The target is an EVE domain-containing protein from Litoreibacter, and the sequence used may be only one domain of it: MSPRYVIGVVHSAHVAEGKRQGFVAFSHGKEAAVRNLDVGDKVIFYAPRTGFDGDPVQAFVGHATITGDVPRQMDYMTGMPAWVRDAVFDDVTEVPVRPLLEQLSFVTRPSHWGMAFRQGKFTIPEVDYRLIADAMGLDV
The starting binder is a nanobody, numbered sequentially along the chain as shown: QVQLVESGGGLVQPRGSLRLSCAASGFTFSKSLMSWYRQAPGKEREMVSTISGGELSINYSDSVKGRFTISRDNAKNTVYLHMNSLKPEDTAVYYCNAARYPTGPWGQGTQVTVSS

Backbone model:
């Protein structure tokens, strides 16, 4: 089976923590957000901001491959366990979203591109994955 | 160490053409997002064009769209800027850069001068 290609909308500080510890999490740590991923699936992280009330980022900031076959809980936020999947991150170049908008097929209205990123996690076509991954410095 | 060497600049009349080259070494060129920048006297350095390692993402600033073409030769570790329909406003020192090293090093650049 071919891998699925997923964009996760996550603040860059949380993406950085997942990279440091080798996991992905989405949608405020909900189990459903990580349960339907398969080993080998590819995740590109889009960060709107560094954190809640943080500076704007509006860039693709991470790339991970799912390696854990089941969700597990961990506490990487004070007092709040979160559901994660184990994953391996690549070193990538951060890429602002705006230069890519007109090339991305899932962005049907570039003037209202923020609508595409209102979901916390969504699947994208392989062609869009390859454009973003190539821009981030990965072999595709 | 990372090294970038620009060449191909010169004096050209309006509506003329030039081809700039940037020879790169000291990093994995074929995976790197490469960019051309330019800096006119008294102005900040501005992005002109970018090209990804696999050439799937190619972008231009609005001021050069339709006139300039970026390309690369991964076997030669070289990125090019083909400049057509040159205008006096294109007069600047042109630099290449690898996005992985956004603060440099910068080469000496290559001067492009478009005169009437």
């Amino acid at each position: 089976m071919s891998p699925r290609y997923v964009i996760g909308v996550v603040h860059s500080a949380h993406v950085a923590e997942g990279k440091r510890q080798g996991f992905v999490a989405f949608s405020h740590g909900k189990e459903a957000a990580v349960r339907n991923l398969d080993v080998g699936d590819k995740v590109i992280f889009y960060a709107p901001r560094t954190g809640f009330d943080g500076d704007p980022v509006q860039a693709f900031v991470g790339h991970a491959t799912i390696t854990g076959d089941v969700p597990r809980q961990m506490d990487y936020m004070t007092g709040m366990p979160a559901w994660v999947r184990d994953a391996v991150f690549d070193d990538v170049t951060e890429v602002p979203v705006r230069p890519l908008l007109e090339q991305l097929s899932f962005v049907t209205r570039p003037s209202h591109w923020g609508m595409a990123f209102r979901q916390g996690k969504f699947t994208i076509p392989e062609v869009d994955y390859r454009l973003i991954a190539d821009a981030m410095g990965l072999d595709v | 160490q990372v090294q970038l060497v620009e060449s191909g600049g010169g004096l050209v009349q309006p509506r003329g053409s030039l081809r700039l080259s940037c020879a790169a070494s000291g990093f994995t060129f074929s995976k790197s997002l490469m960019s051309w920048y330019r800096q006119a006297p008294g102005k900040e350095r501005e992005m002109v064009s970018t090209i990804s390692g696999g050439e799937l993402s190619i972008n231009y600033s609005d001021s050069v769209k339709g006139r300039f073409t970026i390309s690369r030769d991964n076997a030669k570790n070289t990125v090019y800027l083909h400049m057509n329909s040159l205008k006096p406003e294109d007069t600047a020192v042109y630099y290449c850069n690898a996005a992985r090293y956004p603060t440099g090093p910068w080469g000496q650049g290559t001067q492009v001068t478009v005169s009437s």
Every structure and every effect on binding described here was computed, the effects from a modelled interface score, and none was measured in an experiment.

The first round put asparagine in place of Ser52 and glutamate in place of Gly54, both in CDR2 of the binder. The pair was inferior to the starting design by the score, so the parent stayed as it was. In the parent, Ser52 hydrogen-bonded to the target's Asp134 and lay against it, while the backbone of Gly54 made another hydrogen bond to the same aspartate. The model could not place either new residue reliably. Glutamate brings a negative charge close to Asp134, which probably hurt, but the round does not separate the two replacements.

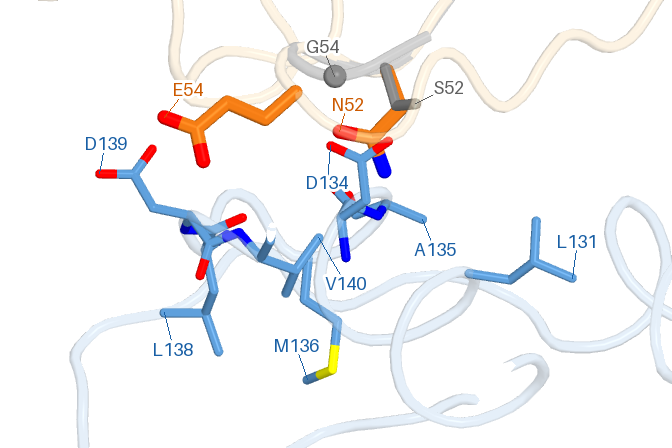
Asparagine in place of Ser52 and glutamate in place of Gly54, laid onto the parent's pose, with old side chains gray, new ones orange and target residues including Asp134 and Asp139 blue. In every panel, a dashed line is a polar contact in that particular model; the description keeps to bonds found in a majority of the models.

Round two combined three replacements: glycine in place of Glu55 and alanine in place of Ser57, both in CDR2, and glycine in place of Arg100 in CDR3. Together they were expected to reduce affinity, and none was kept. Glu55 had given a backbone hydrogen bond to the target's Asp134. Ser57 had only light contact with a group that included Leu100, Gln103 and Leu131, and Arg100 just reached Thr93. The new contacts could not be modelled with confidence, so the old ones show what was at stake but not which change cost most.

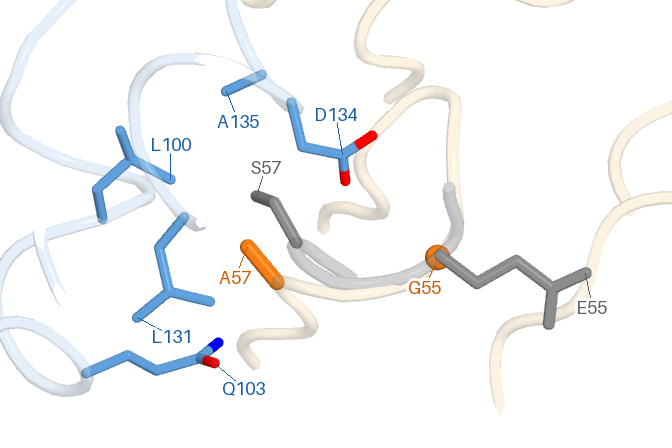
Alanine in place of Ser57 and glycine in place of Glu55, near the target's Leu100, Gln103, Leu131, Asp134 and Ala135.

Next came asparagine in place of Lys31 in CDR1, with tyrosine in place of Leu56 in CDR2. By the score this version was inferior, and the parent was retained. Lys31 had formed a salt bridge with the target's Asp139. Leu56 had lain against Arg130 and Asp134, with backbone hydrogen bonds to Gln103 and Asp134. Asparagine carries no charge, so it cannot replace the salt bridge; that loss is a likely part of the result, though tyrosine changed at the same time and neither residue was placed dependably.

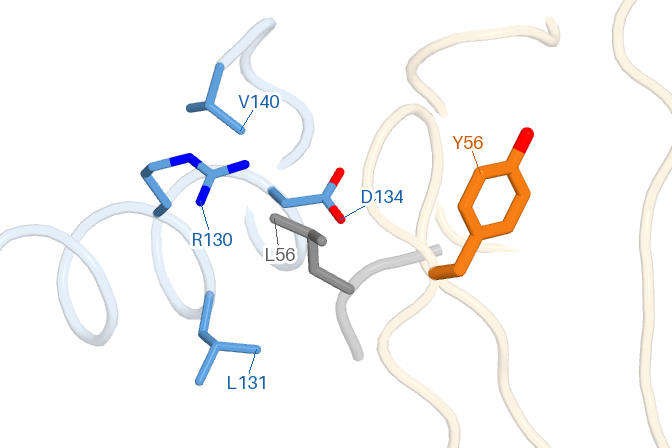
Tyrosine in place of Leu56, laid onto the parent's pose, near the target's Arg130, Leu131, Asp134 and Val140.

Round four paired isoleucine in place of Leu56 in CDR2 with leucine in place of Ala99 in CDR3. The result was expected to reduce affinity, leaving the starting design as parent. Leu56 had the contacts just described, and Ala99 merely grazed the target's Thr93. Isoleucine is about as large and as greasy as leucine, so size and polarity do not account for a loss at position 56. The bulkier side chain at 99 may have fitted poorly, but the uncertain model cannot settle it.

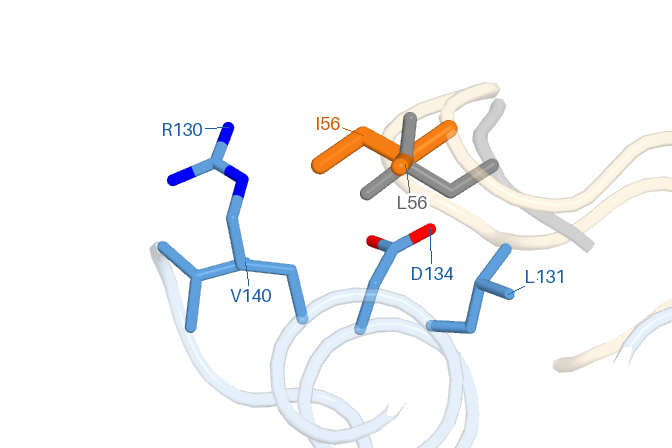
Isoleucine in place of Leu56, near the target's Arg130, Leu131, Asp134 and Val140.

The fifth round returned to glycine in place of Glu55 and alanine in place of Ser57, this time with Arg100 untouched. Again the variant was inferior by the score and was set aside. This showed that the CDR2 pair was enough for a predicted loss without any change in CDR3. The parent's contacts were the backbone hydrogen bond from Glu55 to the target's Asp134 and the light touches of Ser57. Alanine offers little surface to the nonpolar residues nearby, which may have contributed.

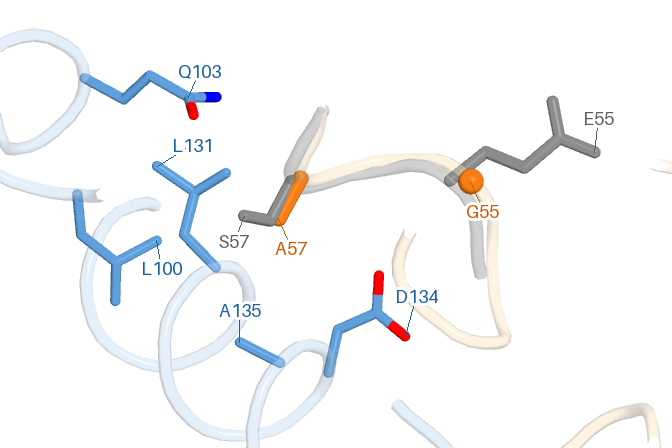
Alanine in place of Ser57 and glycine in place of Glu55, laid onto the parent's pose, with the target's Leu100, Gln103, Leu131, Asp134 and Ala135.

In round six, tyrosine replaced Gly53 and glycine replaced Glu55 in CDR2, while glutamine took the place of Arg100 in CDR3. Affinity was expected to fall, and the parent did not change. Gly53 had been only lightly in contact with the target's Asp134, Glu55 had its backbone hydrogen bond there, and Arg100 had touched Thr93. Tyrosine is far larger than glycine and may have crowded this spot, but with three changes and no trustworthy placement, that remains a guess.

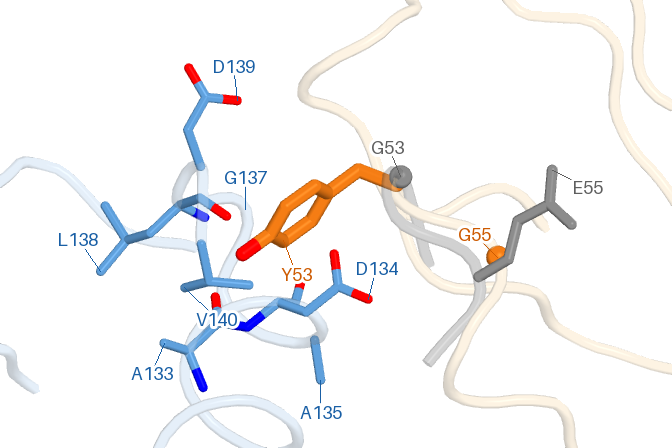
Tyrosine in place of Gly53 and glycine in place of Glu55, laid onto the parent's pose, near the target's Asp134, Gly137 and Asp139.

Round seven introduced leucine in place of Ser57 in CDR2 and phenylalanine in place of Tyr101 in CDR3. The pair was far superior by the score, and both replacements were carried forward into a new parent. Where Ser57 had made only light contact, Leu57 lay firmly against the target's Leu100. Position 101 had no lasting contact before or after, and Asn59 lost its contact with Pro99. The larger nonpolar side chain at 57 probably helped by meeting a nonpolar neighbor, although phenylalanine's share was not isolated.

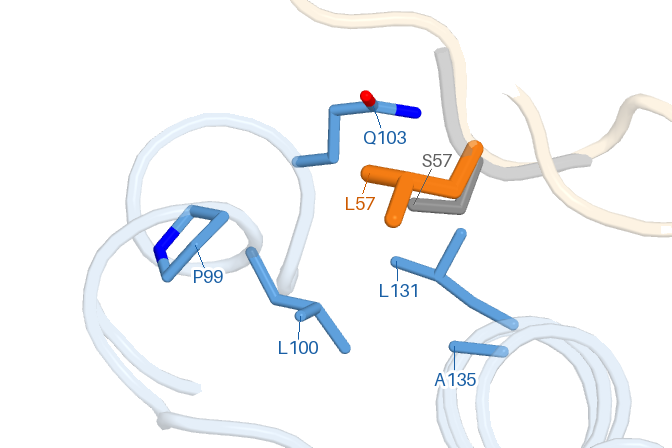
Leucine in place of Ser57, near the target's Pro99, Leu100, Gln103, Leu131 and Ala135.

Glutamate in place of Lys31 in CDR1 and valine in place of Ile58 in CDR2 made up round eight. This combination was expected to reduce affinity greatly, and the parent from round seven stood. Lys31 had paired with the target's Asp139, whereas Ile58 had only brushed Gln103. The variant's own contacts were not resolved. Glutamate would turn an attraction to Asp139 into a repulsion, a plausible main cause, with valine's smaller change of size left untested.

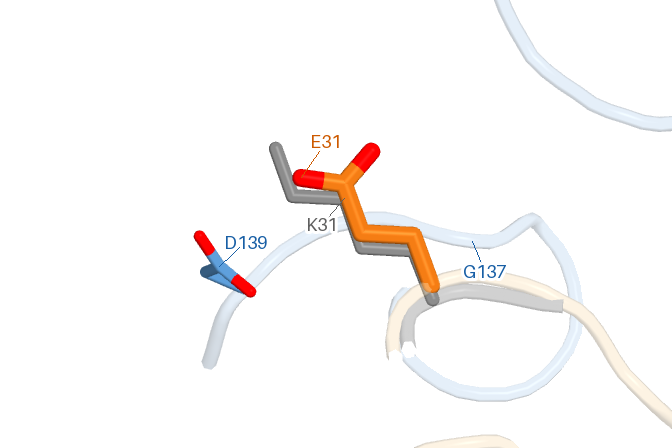
Glutamate in place of Lys31, laid onto the parent's pose, near the target's Gly137 and Asp139.

Round nine set glycine in place of both Ala99 and Arg100, neighbors in CDR3. The double replacement was superior by the score and became the parent. The old residues had touched only the target's Thr93; the new ones made equally light contact, now with Val95 and Pro96. The bigger change was next door: Phe101, previously without a steady partner, settled against Ala59 and Pro96, and Leu57 gained Gln103. Less bulk at 99 and 100 may have let the phenylalanine in, though the two glycines were not tested separately.

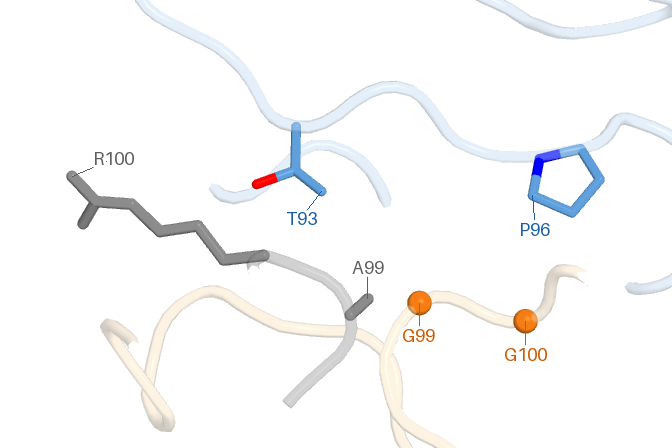
Glycine in place of Ala99 and of Arg100, near the target's Thr93 and Pro96.

Arginine in place of Lys31 in CDR1 and leucine in place of Phe101 in CDR3 followed in round ten. Predicted affinity dropped sharply, so neither was kept. Lys31 had by now been resting against the target's Gly137, and arginine did the same. Phe101 had lain against Ala59, Glu94, Val95 and Pro96, of which Leu101 kept only a faint touch on Glu94. A new salt bridge from the binder's Lys65 to Glu102 did not rescue the design. Loss of the aromatic ring's broad contact is the likelier explanation.

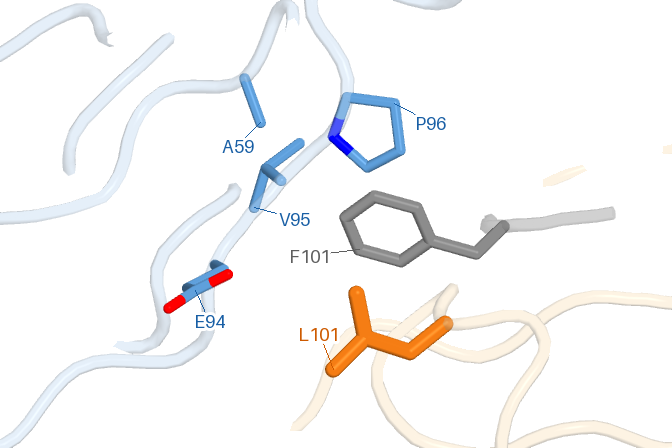
Leucine in place of Phe101, near the target's Ala59, Glu94, Val95 and Pro96.

Round eleven again used leucine in place of Phe101, now with arginine in place of Leu56 in CDR2. It was far inferior by the score, and the round-nine parent continued. Leu56 had rested against the target's Arg130 and Asp134 and had a backbone hydrogen bond to the latter; Phe101 had its four-residue contact. Neither replacement was positioned with confidence. Arginine's positive charge near Arg130 could have been unfavorable, on top of the lost ring.

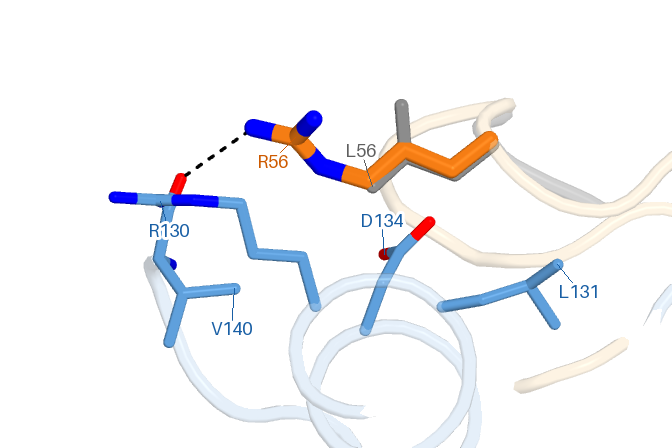
Arginine in place of Leu56, near the target's Arg130, Leu131, Asp134 and Val140.

Three replacements made up round twelve: threonine in place of Ser32 in CDR1, and lysine in place of Gly54 and serine in place of Glu55 in CDR2. The set was expected to enhance affinity, and all three passed into the new parent. Position 32 had no steady contact either way. Both 54 and 55 kept their backbone hydrogen bonds to the target's Asp134, and Lys54 added a salt bridge with Asp139. Elsewhere, Leu57 reached Leu131 and Asn59 hydrogen-bonded to Gln103, while Leu56 let go of Arg130. Lysine's charge suits this acidic patch and probably helped, but its share was not isolated.

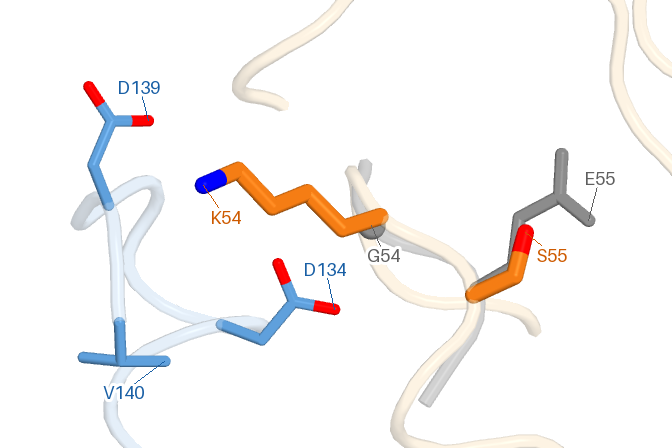
Lysine in place of Gly54 and serine in place of Glu55, near the target's Asp134, Asp139 and Val140.

Round thirteen tried isoleucine in place of Thr50 and tyrosine in place of Leu56, both in CDR2. The variant was far inferior by the score, and the parent remained. Yet both positions kept their modelled contacts: residue 50 against the target's Pro99, and residue 56 against Asp134 with its backbone hydrogen bond. Asn59 exchanged a hydrogen bond to the backbone of Pro99 for one to Glu102. Those contacts do not explain so large a drop.

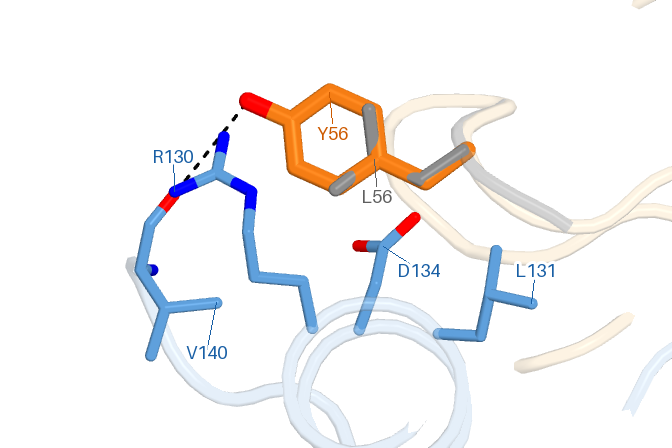
Tyrosine in place of Leu56, near the target's Arg130, Leu131, Asp134 and Val140.

Aspartate in place of Leu56 in CDR2 and lysine in place of Gly100 in CDR3 were tested in round fourteen. A large loss of affinity was predicted, and both were dropped. Leu56 had been in contact with the target's Asp134, and Gly100 had lightly touched Pro96 and Pro99. The new arrangement was too uncertain to interpret. A second aspartate facing Asp134 would be expected to repel it, but lysine's added bulk and charge could also have mattered.

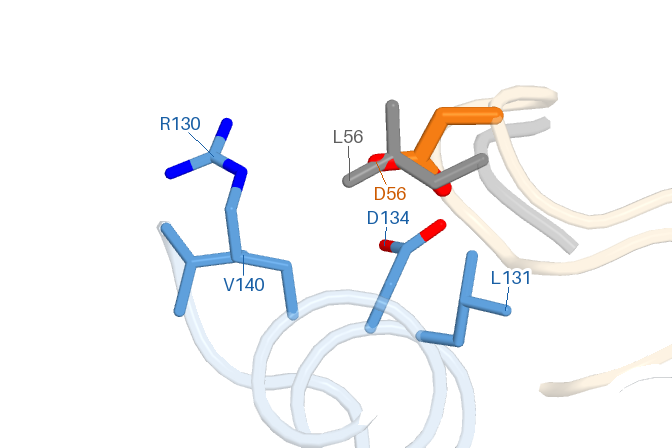
Aspartate in place of Leu56, laid onto the parent's pose, near the target's Arg130, Leu131, Asp134 and Val140.

Round fifteen changed CDR3 alone, with serine in place of Gly100 and leucine in place of Phe101. It was far inferior by the score, so the round-twelve parent held. Ser100 gained a hydrogen bond to the backbone of the target's Glu94, but Leu101 retained only a slight touch on Pro96 from Phe101's four contacts. Lys31 also left Gly137, and Asn59 lost Gln103. One new polar contact apparently did not repay the loss of the aromatic surface.

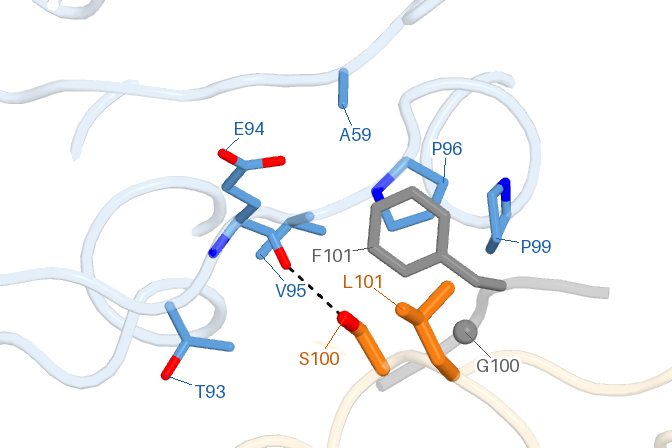
Leucine in place of Phe101 and serine in place of Gly100, near the target's Ala59, Glu94, Val95, Pro96 and Pro99.

In round sixteen, asparagine replaced Gly99 and isoleucine replaced Phe101, both in CDR3. Affinity was expected to suffer heavily, and the parent was unchanged. Gly99 had skimmed the target's Glu94, Val95 and Pro96, beside the fuller contact of Phe101. The model gave no dependable position for either new residue. Isoleucine is nonpolar but lacks the ring, which fits the losses seen with leucine; asparagine's extra bulk may have added to the damage.

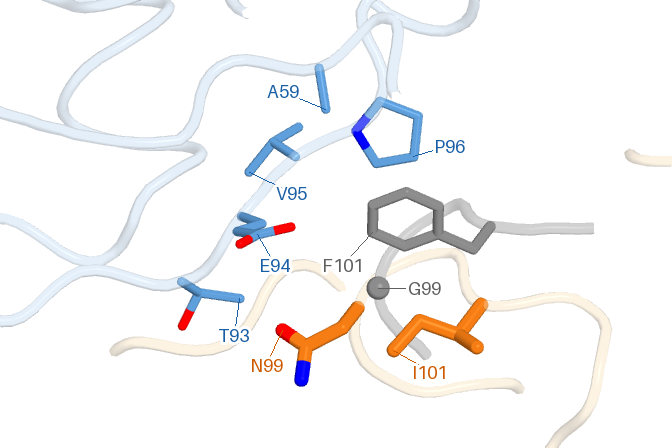
Isoleucine in place of Phe101 and asparagine in place of Gly99, near the target's Ala59, Thr93, Glu94, Val95 and Pro96.

Round seventeen placed asparagine in place of Lys54 and tyrosine in place of Leu56, both in CDR2. The score made it far inferior, and Lys54 and Leu56 were retained. Lys54 had held a salt bridge with the target's Asp139 and contact with Asp134; Leu56 had also met Asp134. No reliable new contacts were modelled. Asparagine has no charge to offer Asp139, a probable part of the cost, with tyrosine again a possible contributor.

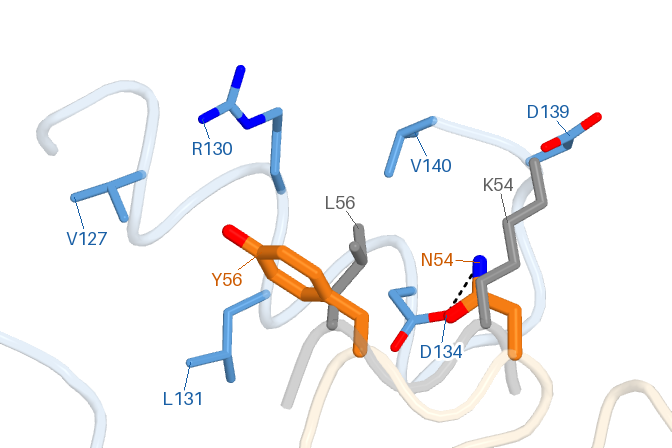
Tyrosine in place of Leu56 and asparagine in place of Lys54, near the target's Arg130, Asp134, Asp139 and Val140.

Round eighteen joined methionine in place of Leu33 in CDR1 to phenylalanine in place of Gly100 and proline in place of Phe101 in CDR3. It was expected to reduce affinity greatly, and nothing was carried forward. Met33 kept the target's Ala135 but lost Val95. Phe100 lay against Pro99, while Pro101 held only Pro96. Ser55 also lost its backbone hydrogen bond to Asp134. An aromatic ring at 100 evidently did not substitute for the one at 101.

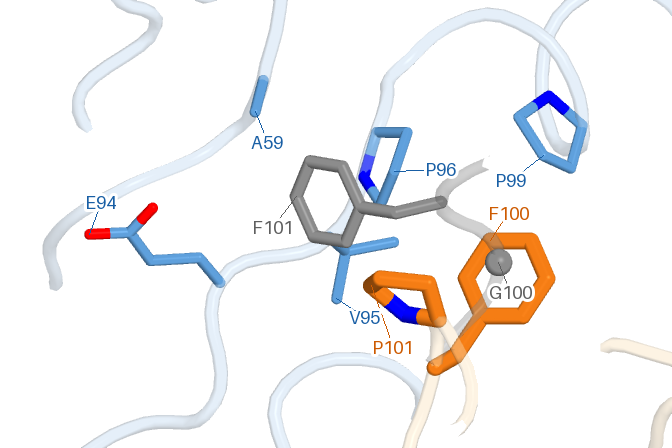
Proline in place of Phe101 and phenylalanine in place of Gly100, near the target's Ala59, Glu94, Val95, Pro96 and Pro99.

The best design overall was therefore the parent from round twelve, far superior to the start by the score. It carried Thr32, Lys54, Ser55, Leu57, Gly99, Gly100 and Phe101: QVQLVESGGGLVQPRGSLRLSCAASGFTFSKTLMSWYRQAPGKEREMVSTISGKSLLINYSDSVKGRFTISRDNAKNTVYLHMNSLKPEDTAVYYCNAGGFPTGPWGQGTQVTVSS

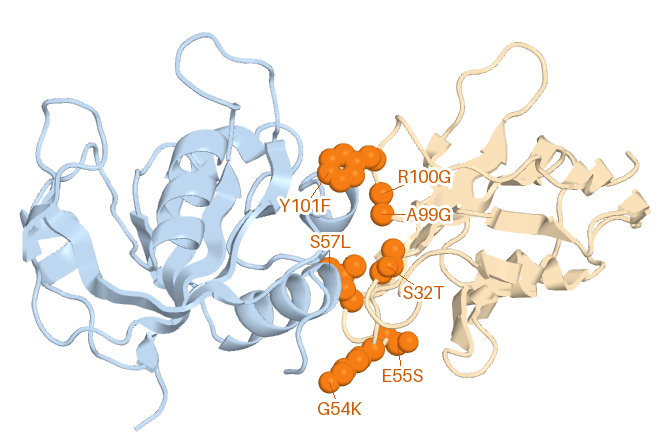
The whole final complex, with the target pale blue, the binder pale orange and the side chains that differ from the start as orange spheres.

What this target wants, as far as the predictions go, is a nonpolar contact at each end of the site and positive charge near its acidic residues. At 101 they favor phenylalanine, which lies against the target's Ala59, Glu94, Val95 and Pro96; leucine, isoleucine and proline all appeared in losing rounds, though never alone. At 57 they favor leucine, against Leu100, Gln103 and Leu131, over the smaller serine or alanine. Glycine at 99 and 100 belonged to a winning pair, and larger residues there fared poorly in company with other changes.

Lysine is favored at 54, where it pairs with Asp139, and a positive residue looks sensible at 31. Ser52 is worth keeping for its hydrogen bond to Asp134, as is Asn59 for its bonds to Gln103 and the backbone of Pro99. Leucine is the safest choice at 56: tyrosine, isoleucine, arginine and aspartate all sat in losing rounds, for reasons the contacts only partly show. At 55, serine was part of a winning set and glycine of three losing ones, but the backbone hydrogen bond alone does not say why.

Above all, the predictions advise against adding negative charge near Asp134 and Asp139. The binder's own Asp62 already sits close to the target's Glu102, a like-charge pairing that no round tested.